Target, a bacterial H-NS histone family protein (possibly a single domain of it): MPLDELWKLHGEVITALASSMEAQKLELQKRLDELGVRFGGSPKDVPQPRPYPKVLPKFRNPESSAETWSGRGRQPHWVLLLLARGGSLDDCRIQ

Starting binder, a 113-residue nanobody: QVQLQESGGGLVQPGGSLRLSCAASGTLSDDHILGWYRQAPGKERELVASITSDGHPVYAESVEGRFTISRDNVKNTLYLQMNSLKPEDTAMYYCRDLSPSSWGQGTQVTVSS

Co-folded model of the target and the binder:
């Protein structure tokens, strides 16, 4: 089998595998939801989470003052761009 | 300000694996965002991966699925697990604290066919 055909087949396998994994993830999520209902997962019996204190922003995008970040959780797109350029968050601190 | 010291670099064949470590002096606070950069000869440093103090990683597209960044706040150590290494991964790898900004000395990774 020529190398070009092997490479094309490899790409097709990766695509099919990714689709199959997403389908499995969805099915597992359905099963988890079903188990929650069966084991007494009444919505009214679920404890309400205590309100978490508001997390204040620590960093501000110097190019757009409306974009901020607390320094926790998922990194915003503007932070990713800054870091990819080799920048640091030193000059972005609000306080 | 923490000091950073990398280790774990070396020579490895394509398809091989290495685990880089970065020891930080002092306690890493919630404000420290840590990352790995690399610099190939004749190129500028590029971000490989970063991780927040609460463990949310981000990866460069070129390494996603092959590299895993992690941190151990008890040991004050940052790790980079590199799997399925390619010759294109050959570079000096630097540990970096991103706020306040601080760079390690670098550890060489060479992937040679």
């Amino acid at each position: 089998m020529p190398l070009d055909e092997l490479w094309k087949l490899h790409g097709e396998v990766i695509t099919a595998l990714a689709s199959s994994m997403e389908a499995q993830k969805l099915e597992l999520q359905k099963r988890l939801d079903e188990l929650g209902v069966r084991f007494g997962g009444s919505p009214k019996d679920v404890p309400q989470p205590r309100p978490y204190p508001k997390v204040l922003p620590k960093f501000r995008n110097p190019e757009s003052s409306a974009e901020t970040w607390s320094g926790r959780g998922r990194q915003p797109h503007w932070v990713l761009l800054l870091l990819a350029r080799g920048g640091s968050l030193d000059d972005c601190r609000i306080q | 300000q923490v000091q950073l010291q990398e280790s774990g670099g070396g020579l490895v064949q394509p398809g091989g694996s290495l685990r880089l470590s970065c020891a930080a002096s002092g306690t890493l606070s919630d404000d420290h965002i840590l990352g790995w950069y690399r610099q190939a000869p004749g190129k500028e440093r590029e971000l490989v991966a970063s991780i927040t103090s609460d463990g949310h990683p981000v990866y460069a597209e070129s390494v996603e699925g092959r590299f895993t960044i992690s941190r151990d706040n008890v040991k004050n150590t940052l790790y980079l697990q590199m799997n399925s290494l390619k010759p294109e991964d050959t570079a000096m790898y630097y540990c970096r604290d991103l706020s306040p900004s601080s760079w390690g000395q670098g550890t060489q990774v060479t992937v040679s066919s």

The site considered here comprised the target's loop residues W69, G71 to Q75, G86 to S88 and R93, and its helical residues V79, L80, L83, A84, L89 and D90. Numbering runs sequentially along each chain, without an antibody scheme. Every structure and every effect on binding was computed, and none was measured. Each candidate was compared with its parent, the best design up to that point.

Candidate 1 was S50G/P100Q/S101D, in CDR2 and CDR3. The starting binder had no reliable placement on the target, so its residues had no assignable partners. The candidate was predicted to be a worse binder. It also lacked a credible pose, leaving no contacts to explain the decline.

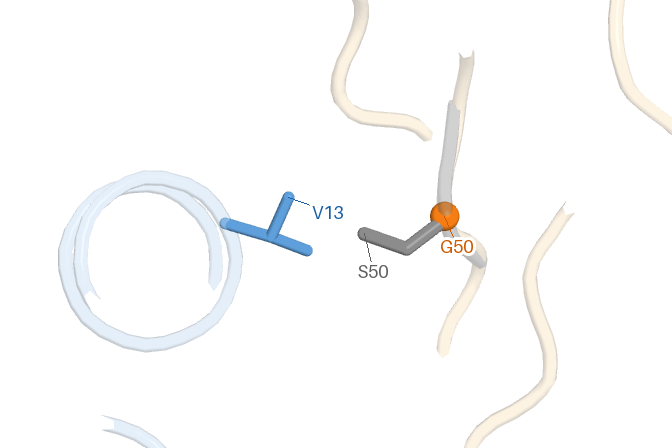
S50G near target V13, with the old side chain gray, the new one orange and target residues blue. Only one of the repeated predictions is pictured each time, with dashes for its possible hydrogen bonds; the text goes by what most predictions agree on, which may be fewer bonds.

Candidate 2, D31Q/R96H/S99I, removed an acid from CDR1 and replaced an arginine and a serine in CDR3, none with known partners. In the modelled complex it reduced affinity. Placement remained uncertain, and no single change could be blamed.

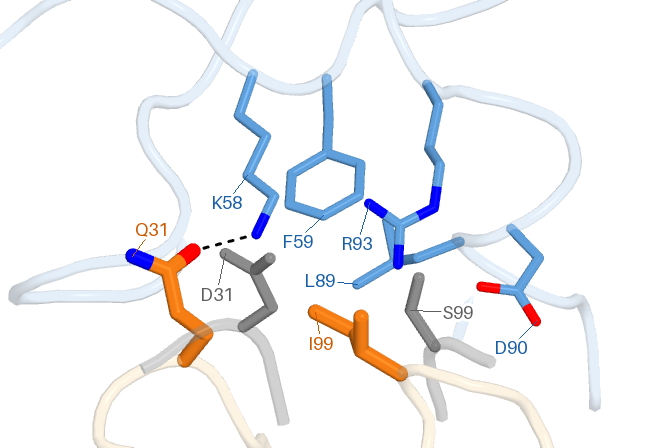
S99I and D31Q with target K58, F59, L89, D90 and R93.

Candidate 3, I33K/D54E/L98P, altered one residue in each CDR of the same unplaced parent. Looser binding was predicted. Trading hydrophobic side chains for a charge and a proline may have been costly, but no dependable complex emerged to support that reading.

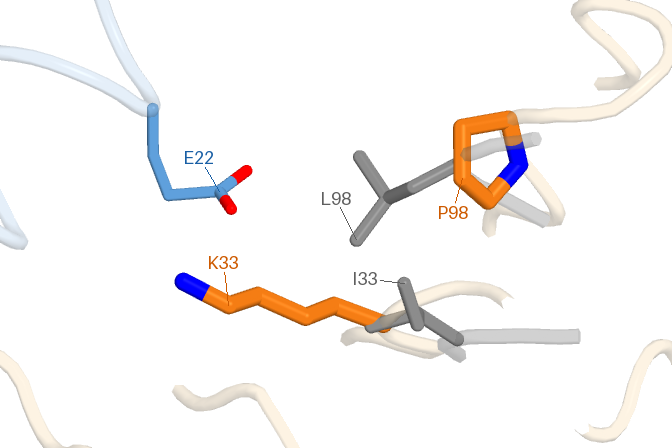
L98P and I33K with target E22.

Candidate 4, S99T/P100H, replaced adjacent CDR3 residues that had no established contacts. Per the model, recognition probably stayed about the same, and the parent was retained. Specific contacts did appear: T99 formed a main-chain hydrogen bond with target D90, while H100 rested against D90 and hydrogen-bonded to it.

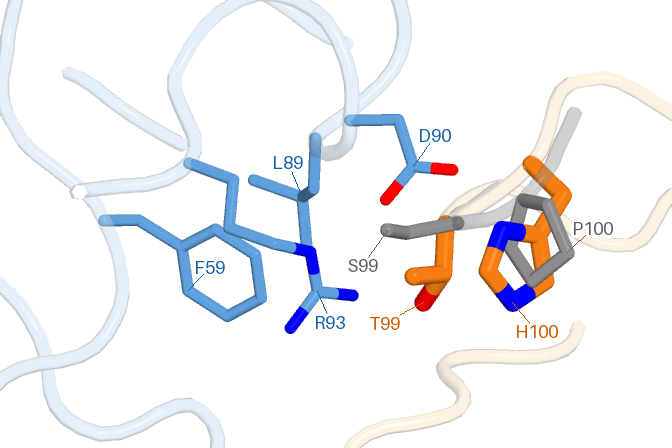
S99T and P100H with target F59, L89, D90 and R93.

Candidate 5, V58A/S99T/P100H, combined that pair with a change at binder V58 in CDR2, also without known partners. It was predicted to be a better binder and became the parent. The contacts with target D90 recurred, and A58 grazed target Q75 and L80. Only V58A separated it from candidate 4, suggesting that a smaller side chain let CDR2 settle against the target, at least alongside the CDR3 pair.

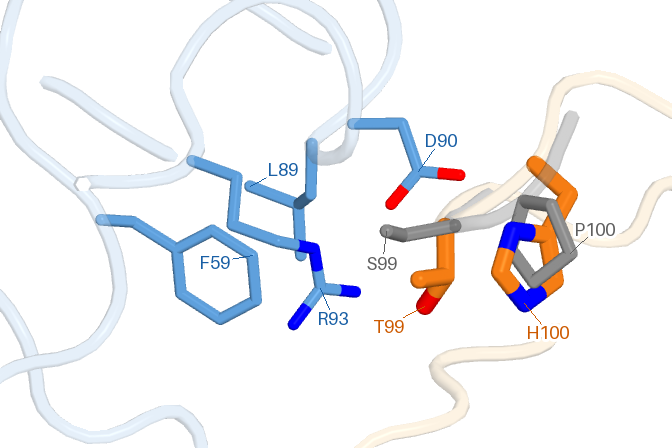
S99T and P100H, in the candidate also carrying V58A, with target F59, L89, D90 and R93.

Candidate 6 was P57I/L98Y. In CDR2, P57 had brushed target Q75; in CDR3, L98 had lain against target L83 and bonded backbone to backbone with L89. The changes lowered computed affinity, and the pose became unreliable. Tyrosine may have been too bulky beside L83, or the loop may have needed the rigidity of P57.

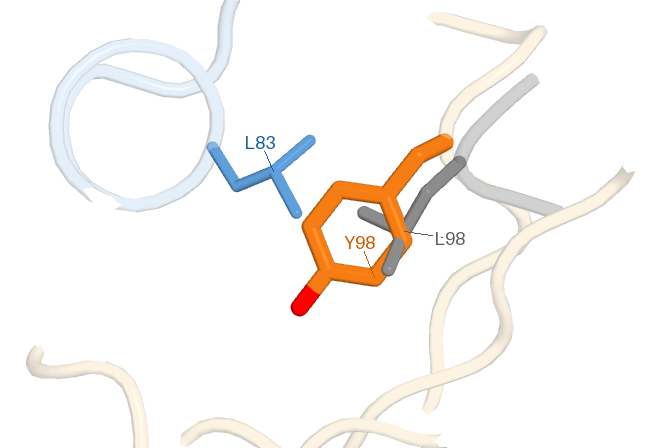
L98Y with target L83.

Candidate 7 was H56N, at a CDR2 histidine that had leaned on target G73 and R74. Binding was predicted to hold steady, so the parent stayed. N56 kept the G73 contact, gave up R74 and made a backbone hydrogen bond to target Q75. Binder S50 also bonded to Q75 and A58 met target L80, but binder D30 lost a salt bridge with target R72. These shifts apparently balanced.

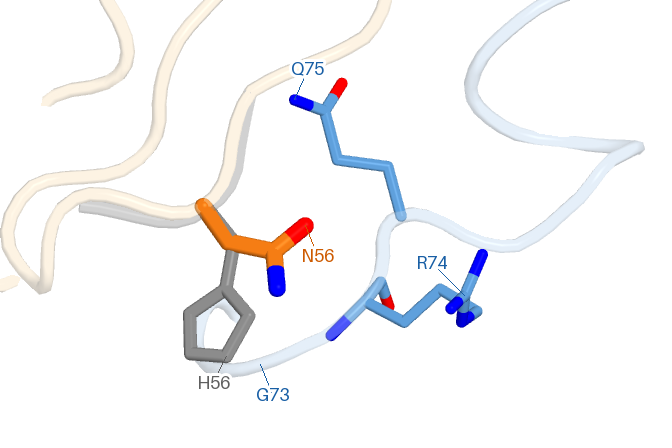
H56N with target G73, R74 and Q75.

Candidate 8 was I33L, at a CDR1 residue that had sat against target W69 and L89. The model indicated that it probably enhanced recognition, and it was carried forward. L33 contacted target L83 and L89. Elsewhere, binder S50 gained a backbone hydrogen bond to target Q75, A58 closed on L80, and T99 reached L89. Leucine branches farther from the backbone than isoleucine, which may have suited this hydrophobic patch better.

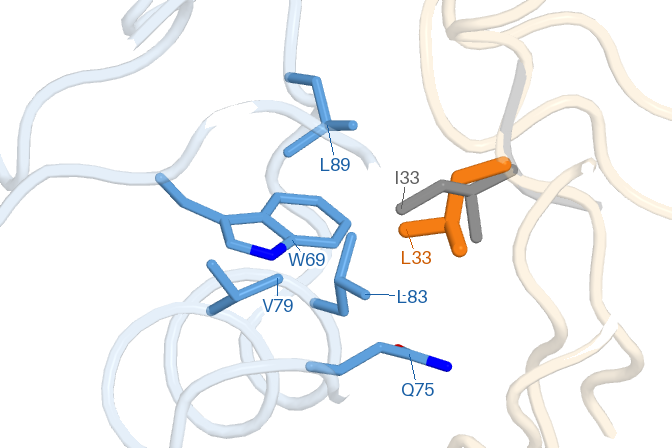
I33L with target W69, Q75, V79, L83 and L89.

Candidate 9 was L33H/T52Y/P57N. L33 had engaged target L83 and L89, T52 in CDR2 had rested on W69 and Q75, and P57 had skimmed Q75. The prediction was a worse binder, with no trustworthy pose. A polar ring among leucines and a large ring in place of threonine were both plausible causes.

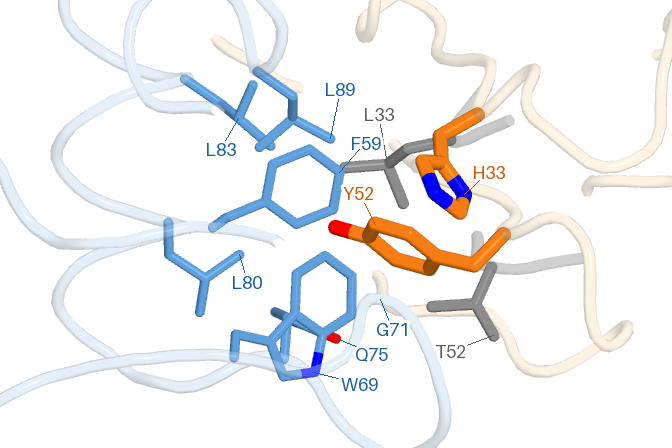
T52Y and L33H with target W69, Q75, L80, L83 and L89.

Candidate 10 was D31Y/H100K. D31 had formed a salt bridge with target R93, and H100 had touched and hydrogen-bonded to D90. Modelled affinity fell. Y31 lay against target K58, S70, G71 and R72, and K100 formed a salt bridge with D90. However, binder L47 lost target A84, and T99 lost its packing against L89. The new contacts may have pulled the binder away from the helical surface.

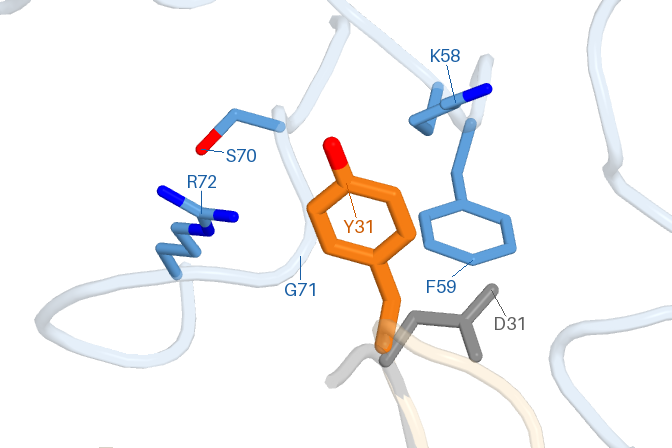
D31Y with target K58, F59, S70, G71 and R72.

Candidate 11 was D54T/R96E/T99S. D54 had touched target R72 and hydrogen-bonded to the G73 backbone, R96 had bonded to the backbone of G86 and G87, and T99 had contacted L89 and D90. Much looser binding was predicted, and no reliable pose remained. Glutamate cannot donate hydrogen bonds to backbone carbonyls as arginine can, making R96E a suspect, though all three changes disturbed interface residues.

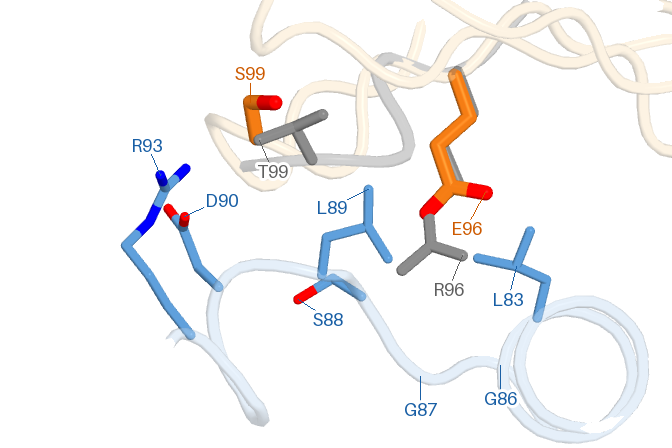
T99S and R96E with target L83, G86, G87, S88, L89, D90 and R93.

Candidate 12 was D31S/H100R/S101P. D31 had paired with target R93, H100 had bonded to D90, and S101 had only grazed S88. By the model's estimate, recognition was probably impaired. S31 was left brushing R93, while R100 and P101 made only slight contact with S88. Binder L33 exchanged target L89 for W69, and L47 lost A84. As in candidate 10, a long basic residue at 100 came with a change at 31, so their effects could not be separated.

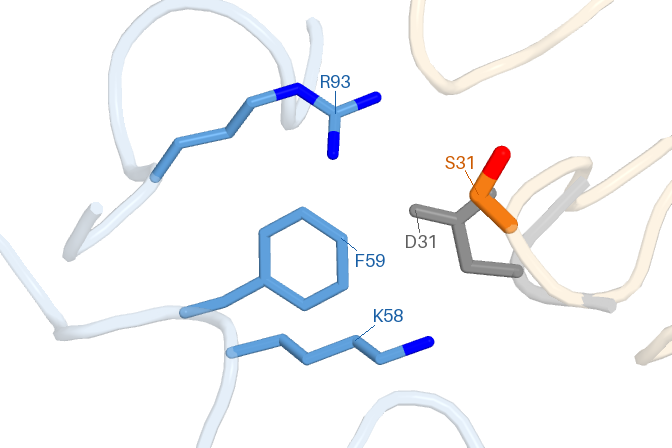
D31S with target K58, F59 and R93.

Candidate 13 was G55L/H56N/L98N. G55 had no persistent partner. H56 had touched target G73 and R74, with a backbone bond to Q75, and L98 had met L83, with a main-chain bond to L89. This was a better binder by prediction and became the parent. L55 stayed clear of the target, N56 kept G73 and Q75, and N98 preserved the leucine's contacts. Binder L33 added target W69, while L47 lost L83 and A84. H56N had been neutral in an earlier parent, and the contacts did not reveal the source of the gain.

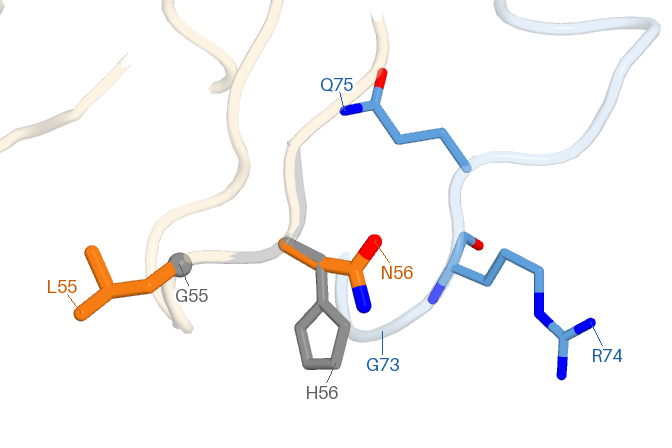
H56N and G55L with target G73, R74 and Q75.

Candidate 14 was L33Q/N56Q/R96S. L33 had nestled among target W69, L83 and L89, N56 had engaged G73 and Q75, and R96 had bonded to the G86 and G87 backbone. Computed affinity dropped sharply, and the binder could no longer be placed with confidence. Losing both a hydrophobic anchor and the arginine's reach was a likely explanation, although neither was tested alone.

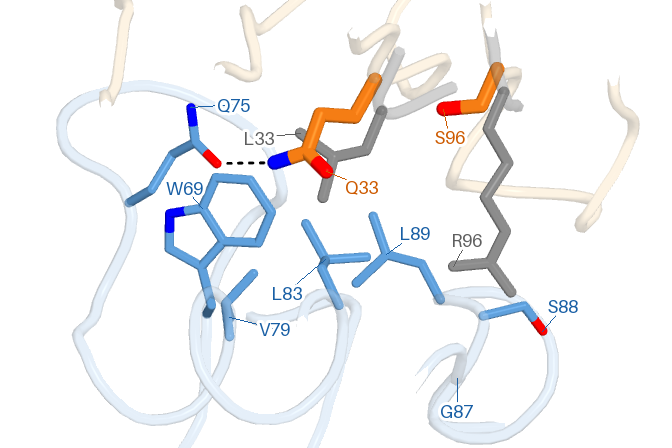
L33Q and R96S with target W69, Q75, V79, L83, G87, S88 and L89.

Candidate 15 was S101G, at the CDR3 serine that brushed target S88. Predicted binding was essentially unchanged, and the parent stood. G101 still grazed S88, and binder T99 gained a main-chain hydrogen bond with target L89. The serine hydroxyl seemed dispensable.

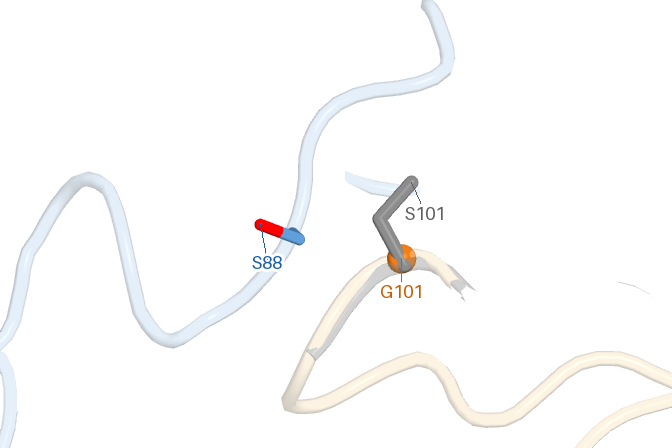
S101G with target S88.

Candidate 16, S101T, changed the same serine at the edge of target S88. The model suggested that it probably weakened recognition. T101 nevertheless hydrogen-bonded to S88, so the contacts did not explain the result. A branched side chain may have constrained the loop in a way that serine and glycine did not.

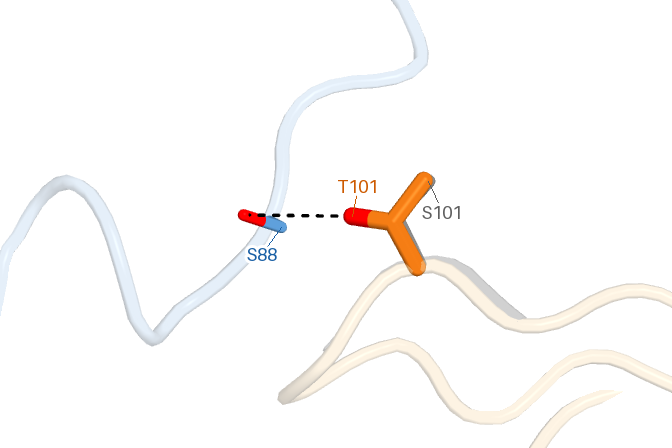
S101T with target S88.

Candidate 17 was D30A/N56G. D30 in CDR1 had formed a salt bridge with target K58, and N56 had lain against G73, with a backbone bond to Q75. It was computed to be a worse binder. A30 had no lasting contact, and G56 kept the Q75 bond but lost G73. Binder L33 gained contact with Q75, which apparently did not make up for the missing side chains.

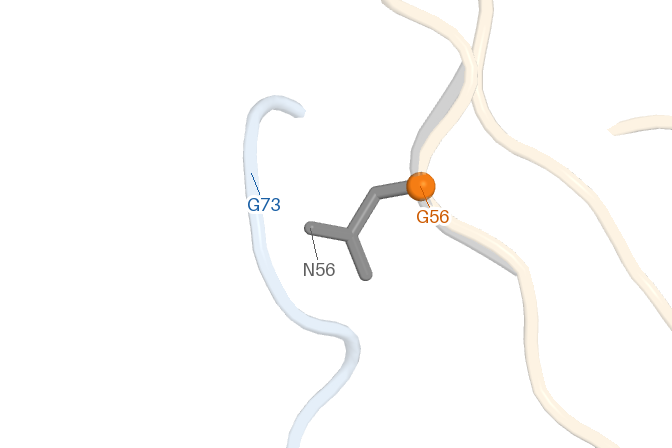
N56G with target G73.

Candidate 18 was S29I/S101G. S29 in CDR1 had no regular partner, and S101 had lightly touched target S88. Modelled affinity rose, and the candidate became the parent. I29 made no stable contact, and G101 still skimmed S88. Binder L47 regained target A84, and T99 traded packing against L89 for a main-chain bond with it. Binder D30 and D31 lost their salt bridges with target K58 and R93. Since S101G alone had been neutral, S29I probably contributed indirectly, perhaps by reshaping CDR1.

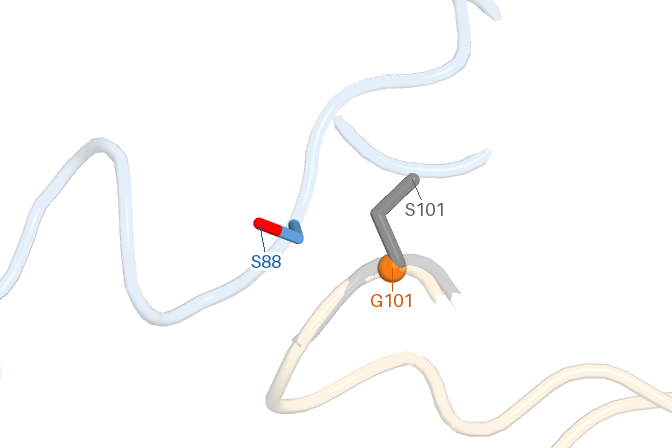
S101G with target S88.

Candidate 19 was L28P, at a CDR1 leucine with no consistent target contact. Steady binding was predicted, and the change was not kept. P28 likewise stayed out of the interface, which probably explained the tolerance.

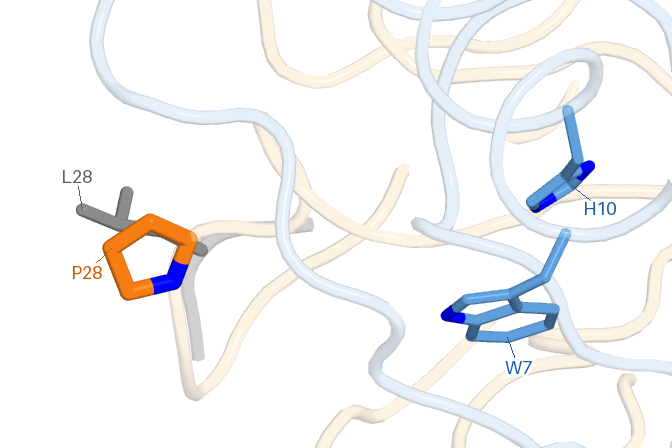
L28P with target W7 and H10.

The best design overall was candidate 18, carrying S29I/I33L/G55L/H56N/V58A/L98N/S99T/P100H/S101G. It was predicted to bind far better than the starting nanobody, with moderate confidence in the modelled interface.

Final sequence: QVQLQESGGGLVQPGGSLRLSCAASGTLIDDHLLGWYRQAPGKERELVASITSDLNPAYAESVEGRFTISRDNVKNTLYLQMNSLKPEDTAMYYCRDNTHGSWGQGTQVTVSS

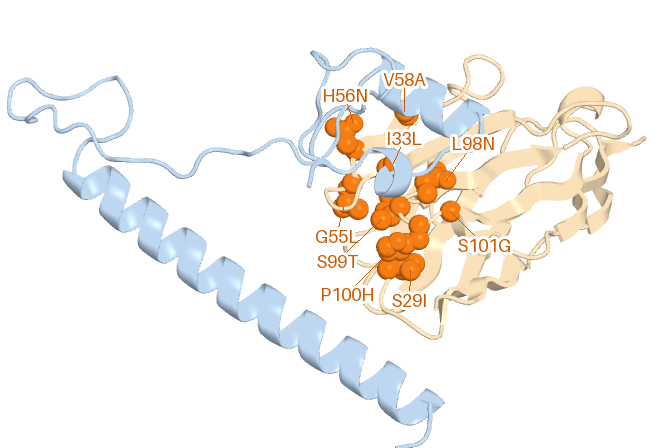
The final complex, with the target pale blue, the binder pale orange and side chains that differ from the start as orange spheres.

The predictions favored a binder that covered the target's hydrophobic patch and hydrogen-bonded to the backbone around it. Leucine at binder position 33 suited target W69, L83 and L89. In the framework, Y37 lay against target L83 and bonded to its backbone, while L47 met A84. In CDR2, compact residues fitted: S50 bonded to target Q75, T52 rested on W69 and Q75, D54 and N56 followed the loop from R72 to Q75, and a small A58 sat against L80. In CDR3, R96 donated hydrogen bonds to the backbone of target G86 and G87, N98 and T99 paired their main chain with L89 and D90, and H100 offered D90 a hydrogen-bonding side chain. Position 98 accepted leucine or asparagine, and 101 accepted serine or glycine.

The predictions disfavored threonine at 101. They also went against polar or charged residues at 33, replacement of R96, tyrosine at 52 or 98, and lysine or arginine at 100, though these were tried only in combination with other changes. An added hydrogen bond or salt bridge did not by itself signal better predicted binding, and the best design did without the CDR1 salt bridges of its parent.